# Fitting a minibinder to a bacterial CheY-like receiver

The site on this bacterial CheY-like receiver mixes greasy side chains with acids, arginines and exposed backbone. A binder must cover the nonpolar surface while compensating the polar groups it takes away from water. Here a 75-residue helical minibinder attempts both.

Target sequence: MALSVMIVDDSMIMAQKLKVMLSELGHQVVRISKDGEEAIRDYALVKPDLVTMDITMPGMDGIDTVRAILASFPDARFIMVTSHGQEAMVVRAIDAGALGYVLKPVAKDRLSAMVTRALQHSAQPASHGPRTADVSARSSESESASPGPDVIDS

Starting binder: PSPAILRMQRVLRRILIKAYKRGSRSLKKLLEIYDMLYDGEIEDVEEGRRRIREALAEEGAEEELEEAEEEEEQQ

Co-folded model of the target and the binder:
């Protein structure tokens, strides 16, 4: 019902807007992280039900952050926050394991719909849920992409 | 969402990844459909399939829909 949410965004204004919207929807923002390295540490400590992730950040970008967290926490749930014109980055995020995205400016009812849909994917339930055909789990074609996830697991 | 819509979301995810890797010009349209399925604006699986097929047809890639459906069914 009420979800614990972590917001990852280097913009204080955007993070506060998201916090207000999520609170109005009945959810609790338990952490705001300002960059990818902070988000990785914070996720391990807080283990929120959902992460909203800004897709572009200085330094470590949001897609790299998604990959890093999922490598250790395969059940992590991400909704990307993005802008028009970033379609390729959105698809990269989905390939990395993000569940969906919302466009800026974020509308409350769009955020609500995405959060609700993310809960349906939390029913990772079926032993071979949504990731069985995930080529990234089986083929790390570029060796730069084999930094350490467990590709063996079934 | 119905189990059929959830399955179509997974199918479209596969299509999106393939389209991105081949440099498809249909990415924007495919992402719009993905958003509509995820957002609940498309609740009819046949409508979802039709829109996906139409977007792929613009590049002669209609076969990717059936391929992705088979891959999803075979898991």
């Amino acid at each position: 019902m009420a979800l614990s949410v972590m917001i990852v965004d280097d913009s204080m204004i955007m993070a506060q807007k998201l916090k207000v919207m999520l609170s109005e929807l009945g959810h609790q923002v338990v952490r705001i992280s300002k960059d990818g390295e902070e988000a990785i540490r914070d996720y391990a400590l807080v283990k929120p039900d959902l992460v909203t992730m800004d897709i572009t950040m200085p330094g470590m970008d949001g897609i790299d952050t998604v990959r890093a967290i999922l490598a250790s926490f395969p059940d992590a749930r991400f909704i990307m926050v993005t802008s028009h014109g970033q379609e390729a980055m959105v698809v990269r995020a989905i390939d990395a394991g993000a569940l969906g995205y919302v466009l800026k400016p974020v509308a409350k009812d769009r955020l609500s719909a995405m959060v609700t849909r993310a809960l349906q994917h939390s029913a990772q339930p079926a032993s071979h849920g949504p990731r069985t055909a995930d080529v990234s789990a089986r083929s790390s074609e570029s060796e730069s992409a084999s930094p350490g996830p467990d590709v063996i697991d079934s | 969402p119905s189990p059929a819509i959830l399955r179509m979301q997974r199918v479209l995810r596969r299509i999106l990844i393939k389209a991105y890797k081949r440099g498809s010009r249909s990415l924007k349209k495919l992402l719009e459909i993905y958003d509509m399925l995820y957002d609940g604006e498309i609740e009819d699986v046949e409508e979802g399939r039709r829109r996906i097929r139409e977007a792929l047809a613009e590049e002669g890639a209609e076969e990717e829909l059936e391929e992705a459906e088979e891959e999803e069914e075979q898991q």

All structures and binding effects below are model predictions, and none is an experimental finding.

At the start, the binder's first helix lies against target V91, I94 and D95, while its second runs from target E87 past Y101 to R110 and R117. Every swap is made in the binder, and each mutant is built on and compared with the incumbent, the best design so far.

## L12→M

L12→M is predicted to be strongly advantageous, and this mutant becomes the incumbent. Neither side chain at this first-helix position keeps steady contact with the target. The binder settles differently, bringing its L27 against target E87, A88 and V91 while its Y38 loses touch with target L99 and H121. Any benefit from the more flexible methionine is presumably indirect.

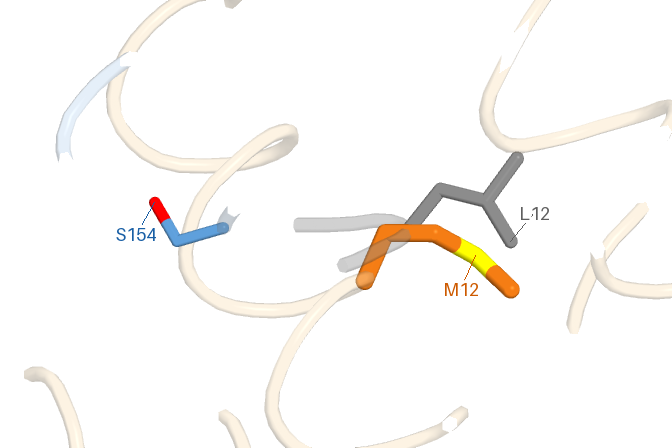
L12→M near target S154, with the old side chain in gray, the new one in orange and the target in blue. The close-ups each come from a single predicted structure, whose polar contacts are dashed; the text follows the consensus of the predictions, so the two can differ.

## D35→N

With D35→N the modelled interface improves, and the swap is carried forward. In the second helix, aspartate hydrogen-bonds to target Y101 and forms salt bridges with target R110 and R117. Asparagine gives up those bridges, but bonds to the backbone of target Y101 and rests against that residue and M114. As the binder repositions, its Q9 bonds to target H121, and its Y34 and Y38 reach target L99.

An amide can donate hydrogen bonds as well as accept them, which may suit this stretch of backbone better than a carboxylate does.

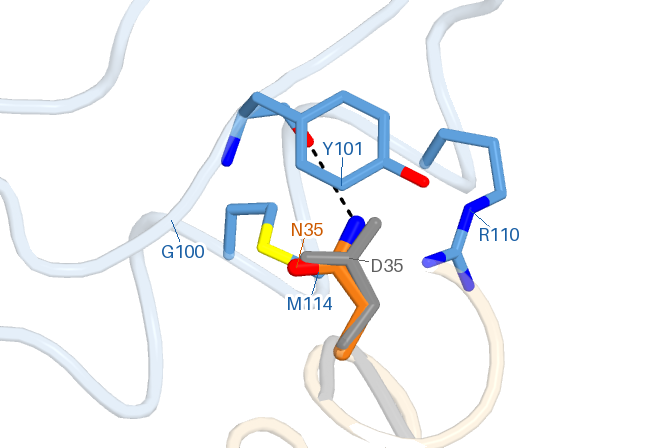
D35→N with target G100, Y101, R110 and M114, the old binder overlaid on the new pose.

## R13→K

R13→K is predicted to be damaging, so arginine stays. Both side chains lie against target I94 from the first helix, and lysine also touches target D95. However, the binder moves, breaking the hydrogen bonds from its Q9 to target H121 and from its Y38 to the backbone of target M114. Preserving the charge seems insufficient, perhaps because arginine's length and broad tip help set the binder's position.

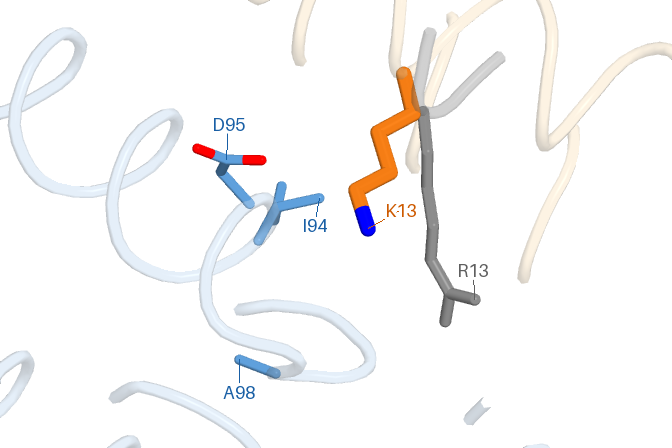
R13→K beside target I94, D95 and A98.

## I5→L + N35→E

Under I5→L + N35→E the modelled interface deteriorates sharply, and neither swap is kept. Binder position 5, in the first helix, has no lasting target contact in either form. Glutamate at 35 bridges to target R110 and R117, but forfeits asparagine's bond to the target Y101 backbone and its contact with M114. The displaced binder also loses the links between its Y34 and target L99. Position 35 is the natural suspect, though this pair alone cannot assign the blame.

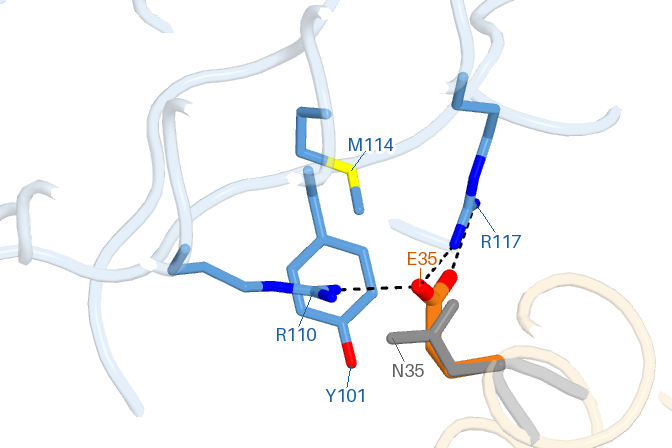
N35→E with target Y101, R110, M114 and R117, the old binder overlaid on the new pose.

## Y20→V

The prediction for Y20→V is damaging, and the incumbent stands. From the first helix, tyrosine spans target A88, V91 and R92, whereas valine reaches only V91. The short, branched side chain probably lacks the reach this position needs.

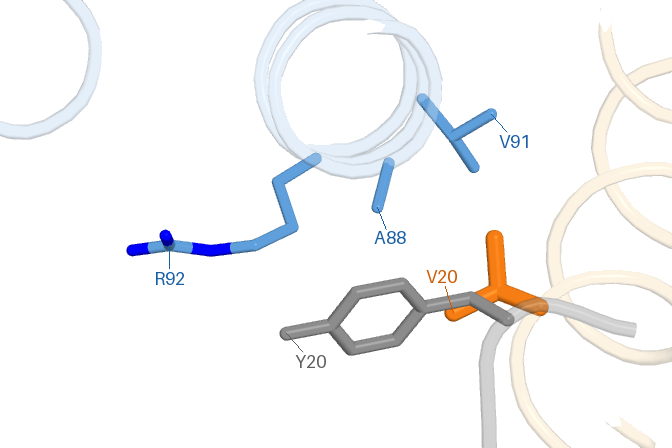
Y20→V facing target A88, V91 and R92.

## I17→K

I17→K is predicted to be tolerated, with too little change to replace the incumbent. Isoleucine leans on target D95 from the first helix, and lysine turns that contact into a salt bridge. Both charges must shed some water to pair, a cost that may cancel the attraction.

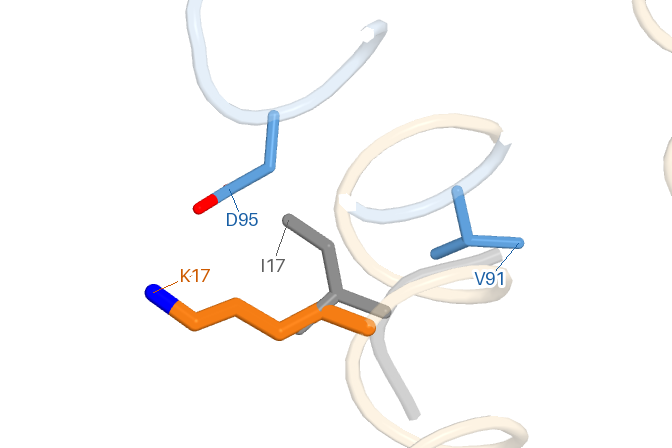
I17→K beside target V91 and D95.

## E41→F

The modelled interface deteriorates with E41→F, which is dropped. In this incumbent, the loop glutamate only grazes target R110, and phenylalanine does no more. The binder nonetheless shifts, separating its Q9 from target H121, its Y34 from target L99 and its N35 from target M114. Local contacts explain little here, although an acid may suit the positive surroundings better than an exposed ring.

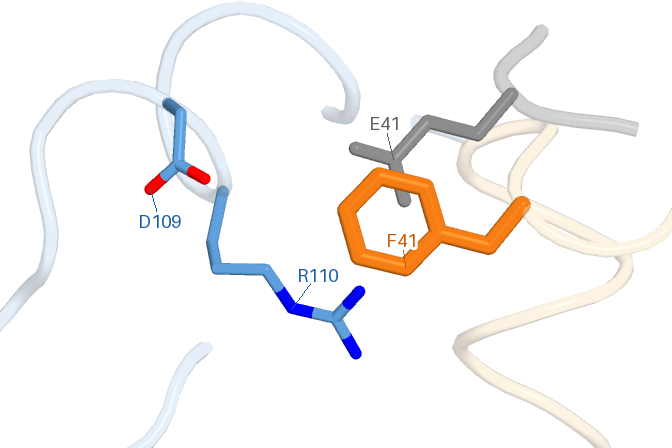
E41→F near target D109 and R110.

## M12→L + Y20→E

Together, M12→L + Y20→E are predicted to be advantageous, and both enter the new incumbent. Binder position 12 returns to its original leucine, still without steady target contact. Glutamate at 20 keeps tyrosine's contacts with target A88 and V91 and forms a salt bridge with target R92. The binder adjusts, and its Y34 comes away from target L99.

Glutamate plausibly fits because its carbon stem covers nonpolar surface while its tip meets the arginine. Neither swap is tested alone on this incumbent, however, so the credit belongs to the pair.

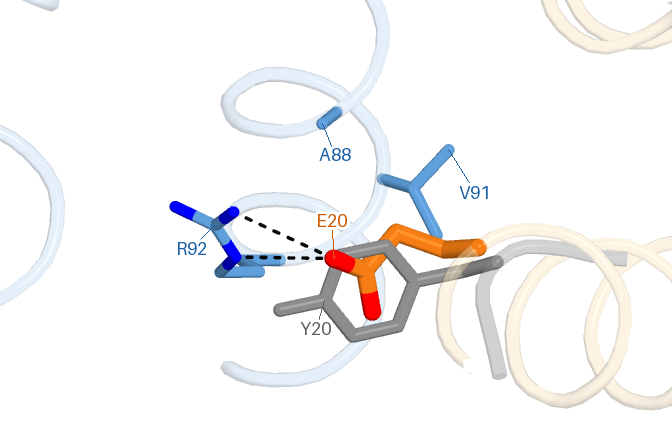
Y20→E with target A88, V91 and R92, the old binder overlaid on the new pose.

## Y38→D

Y38→D is predicted to be severely damaging and is discarded. The second-helix tyrosine nestles among target L99, M114, R117 and H121, and hydrogen-bonds to the backbone of target M114 and A118. With aspartate, only a bond from the binder's backbone to target R117 remains at this position. The binder shifts, and its N35 lets go of the target Y101 backbone. A small charged group probably cannot fill a space suited to a large ring.

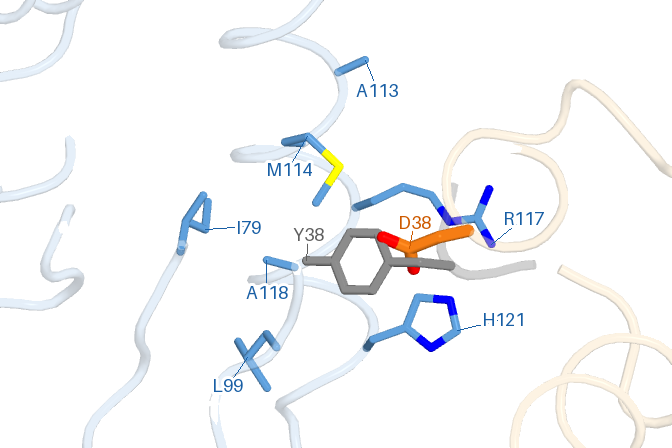
Y38→D among target I79, L99, A113, M114, R117, A118 and H121.

## Q9→E

With Q9→E the modelled interface deteriorates, so glutamine is retained. Its hydrogen bond from the first helix to target H121 disappears, and glutamate finds no stable partner. Binder L27 also slips off target V91. The two side chains are almost the same shape, which suggests that the histidine prefers a neutral partner able to donate a hydrogen bond.

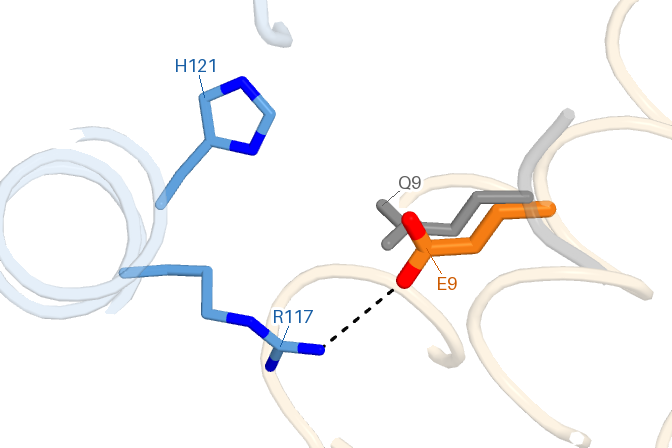
Q9→E near target R117 and H121.

## N35→E

On its own, N35→E is predicted to be highly damaging, leaving the incumbent in place. Glutamate again pairs with target R110 and R117 at the expense of the Y101 backbone bond and the M114 contact. As the binder moves, its L31 loses a backbone bond to target Y101, and its Y38 loses its hold on target L99 and the M114 backbone.

This swap can therefore do large harm without I5→L. Both acids tried at position 35 make salt bridges, yet both fare worse than asparagine, suggesting that the arginines draw an acid away from a better arrangement.

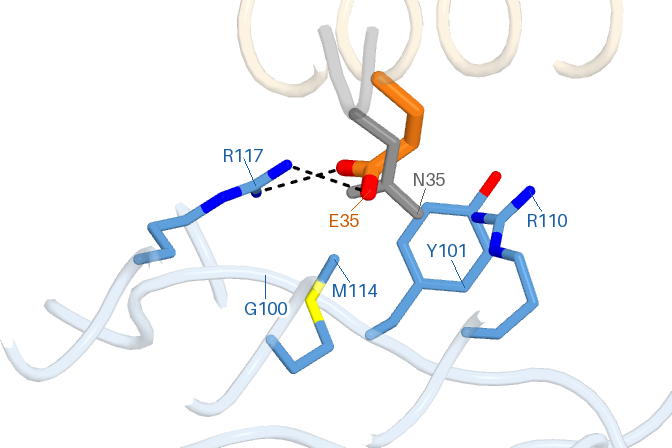
N35→E among target G100, Y101, R110, M114 and R117.

## D39→F

The modelled interface deteriorates greatly with D39→F, and the mutant is set aside. Aspartate in the second helix forms a salt bridge with target R110, and its backbone bonds to target R117. Phenylalanine instead lies against target R110, A113 and M114. The binder is displaced, losing the bonds from its N35 and Y38 to the target backbone, although N35 finds another bond to target Y101. The added nonpolar contact apparently cannot repay the lost charge pair and the disturbance nearby.

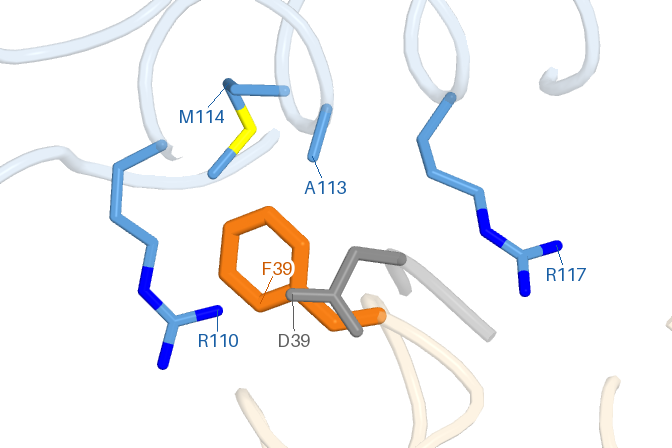
D39→F beside target R110, A113, M114 and R117.

## E72→Q

E72→Q is predicted to be damaging and is not adopted. This fourth-helix glutamate sits near target D153, a like charge, while glutamine makes no steady contact. Removing a repulsion would ordinarily help. The backbone bond from binder D39 to target R117 is lost, but the contacts offer no clear explanation.

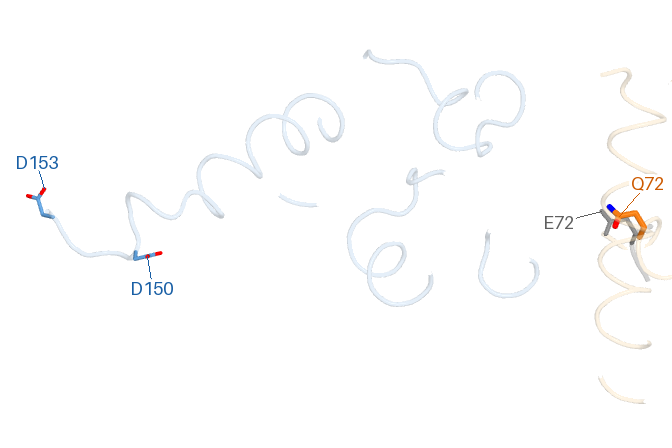
E72→Q near target D150 and D153.

## L27→F

For L27→F the prediction is heavily damaging, so leucine remains. From the second helix, leucine fits against target E87, A88 and V91. Phenylalanine keeps E87 and A88 but misses V91, and binder L31 loses its backbone bond to target Y101. Both residues are hydrophobic, so the likely problem is the shape of the larger, flat ring.

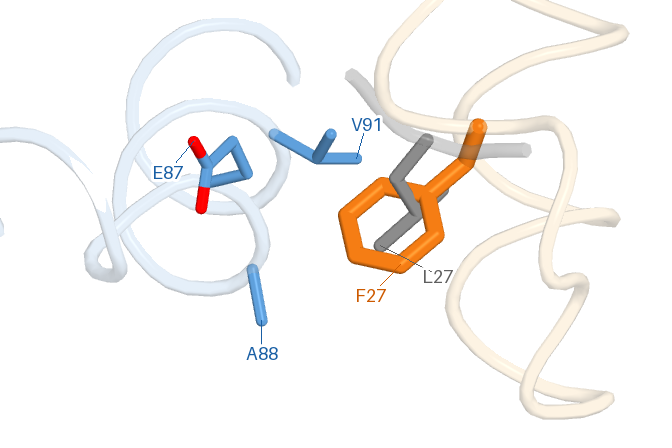
L27→F against target E87, A88 and V91.

## R13→L

R13→L makes the modelled interface deteriorate steeply and is rejected. In this incumbent, arginine lies along target I94, forms a salt bridge with target D95 and bonds to that residue's backbone. Leucine preserves only the I94 contact, and binder L31 and Y38 also lose hydrogen bonds. Taken with the lysine mutant, this suggests that the position benefits from arginine's combination of reach, charge and hydrogen-bond donors.

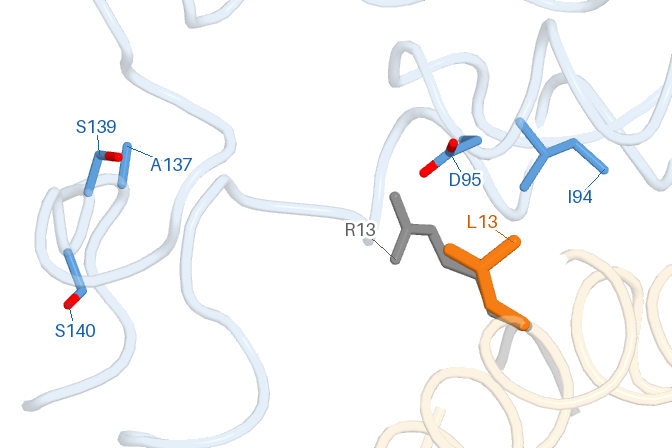
R13→L with target I94, D95, A137, S139 and S140.

## Y38→P

Y38→P is predicted to be very damaging, and tyrosine is kept. Proline touches only target R117, abandoning the rest of the tyrosine's pocket. In the altered pose, binder E20 parts from target R92 and binder N35 from the target Y101 backbone. Proline may also distort the helix, but since aspartate fares badly here too, losing the tyrosine is the simplest shared explanation.

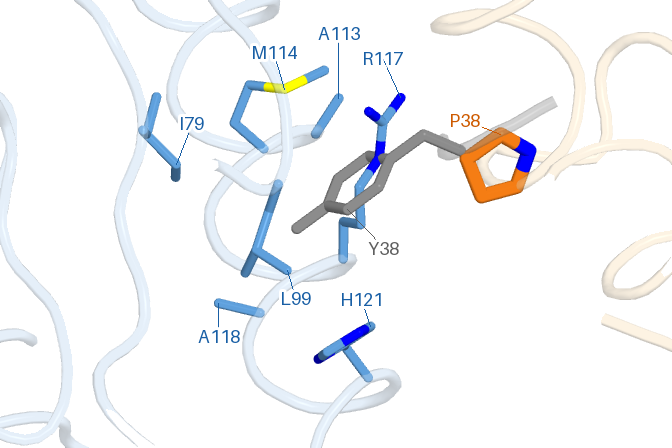
Y38→P among target I79, L99, A113, M114, R117, A118 and H121.

## K28→H

K28→H is predicted to be tolerated, making no real difference, and the incumbent is unchanged. Lysine and histidine both rest against target E87 from the second helix, with no salt bridge in either case. This contact appears to demand little of the side chain.

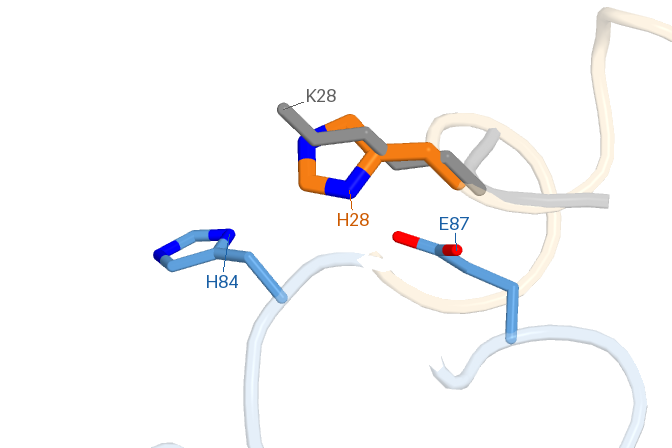
K28→H near target H84 and E87.

## The resulting design

The best design overall comes from M12→L + Y20→E. With position 12 restored, it differs from the start only by Y20→E + D35→N. Its interface is modelled with confidence and is predicted to be far better than the starting one.

Final binder: PSPAILRMQRVLRRILIKAEKRGSRSLKKLLEIYNMLYDGEIEDVEEGRRRIREALAEEGAEEELEEAEEEEEQQ

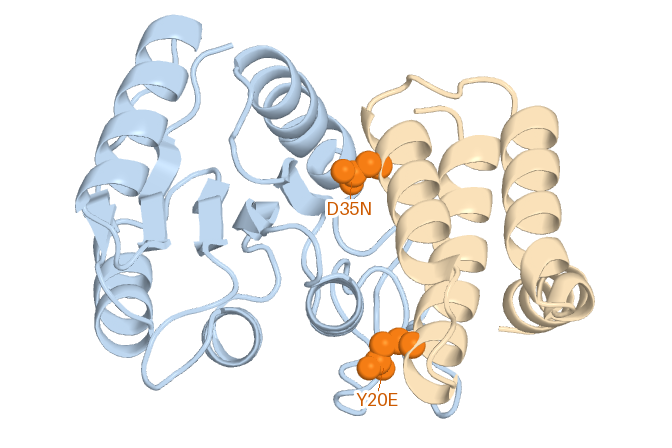
The final complex, with the target in pale blue, the binder in pale orange and the side chains that differ from the start as orange spheres.

## What this target wants

On the binder's second helix, the predictions favor tyrosine at 38, filling the space around target L99 and M114 and bonding to the target backbone. They favor a neutral amide at 35 for the target Y101 backbone, aspartate at 39 for target R110, and leucine at 27 against target V91. Binder L31 and Y34 extend the nonpolar contact, though neither is varied.

On the first helix, they favor glutamine at 9 for target H121 and arginine at 13 for target I94 and D95. Position 20 appears to need enough length to reach target A88 and R92, with glutamate supported only as part of a double swap. Binder positions 17 and 28 accept the alternatives tried, while the glutamates at 41 and 72 are best retained, for less clear reasons.

The predictions disfavor acids at binder positions 9, 35 and 38, proline at 38, valine at 20, lysine or leucine at 13, and phenylalanine at 27, 39 or 41. Above all, they caution against gaining a salt bridge or a greasy contact at the cost of hydrogen bonds to the target backbone.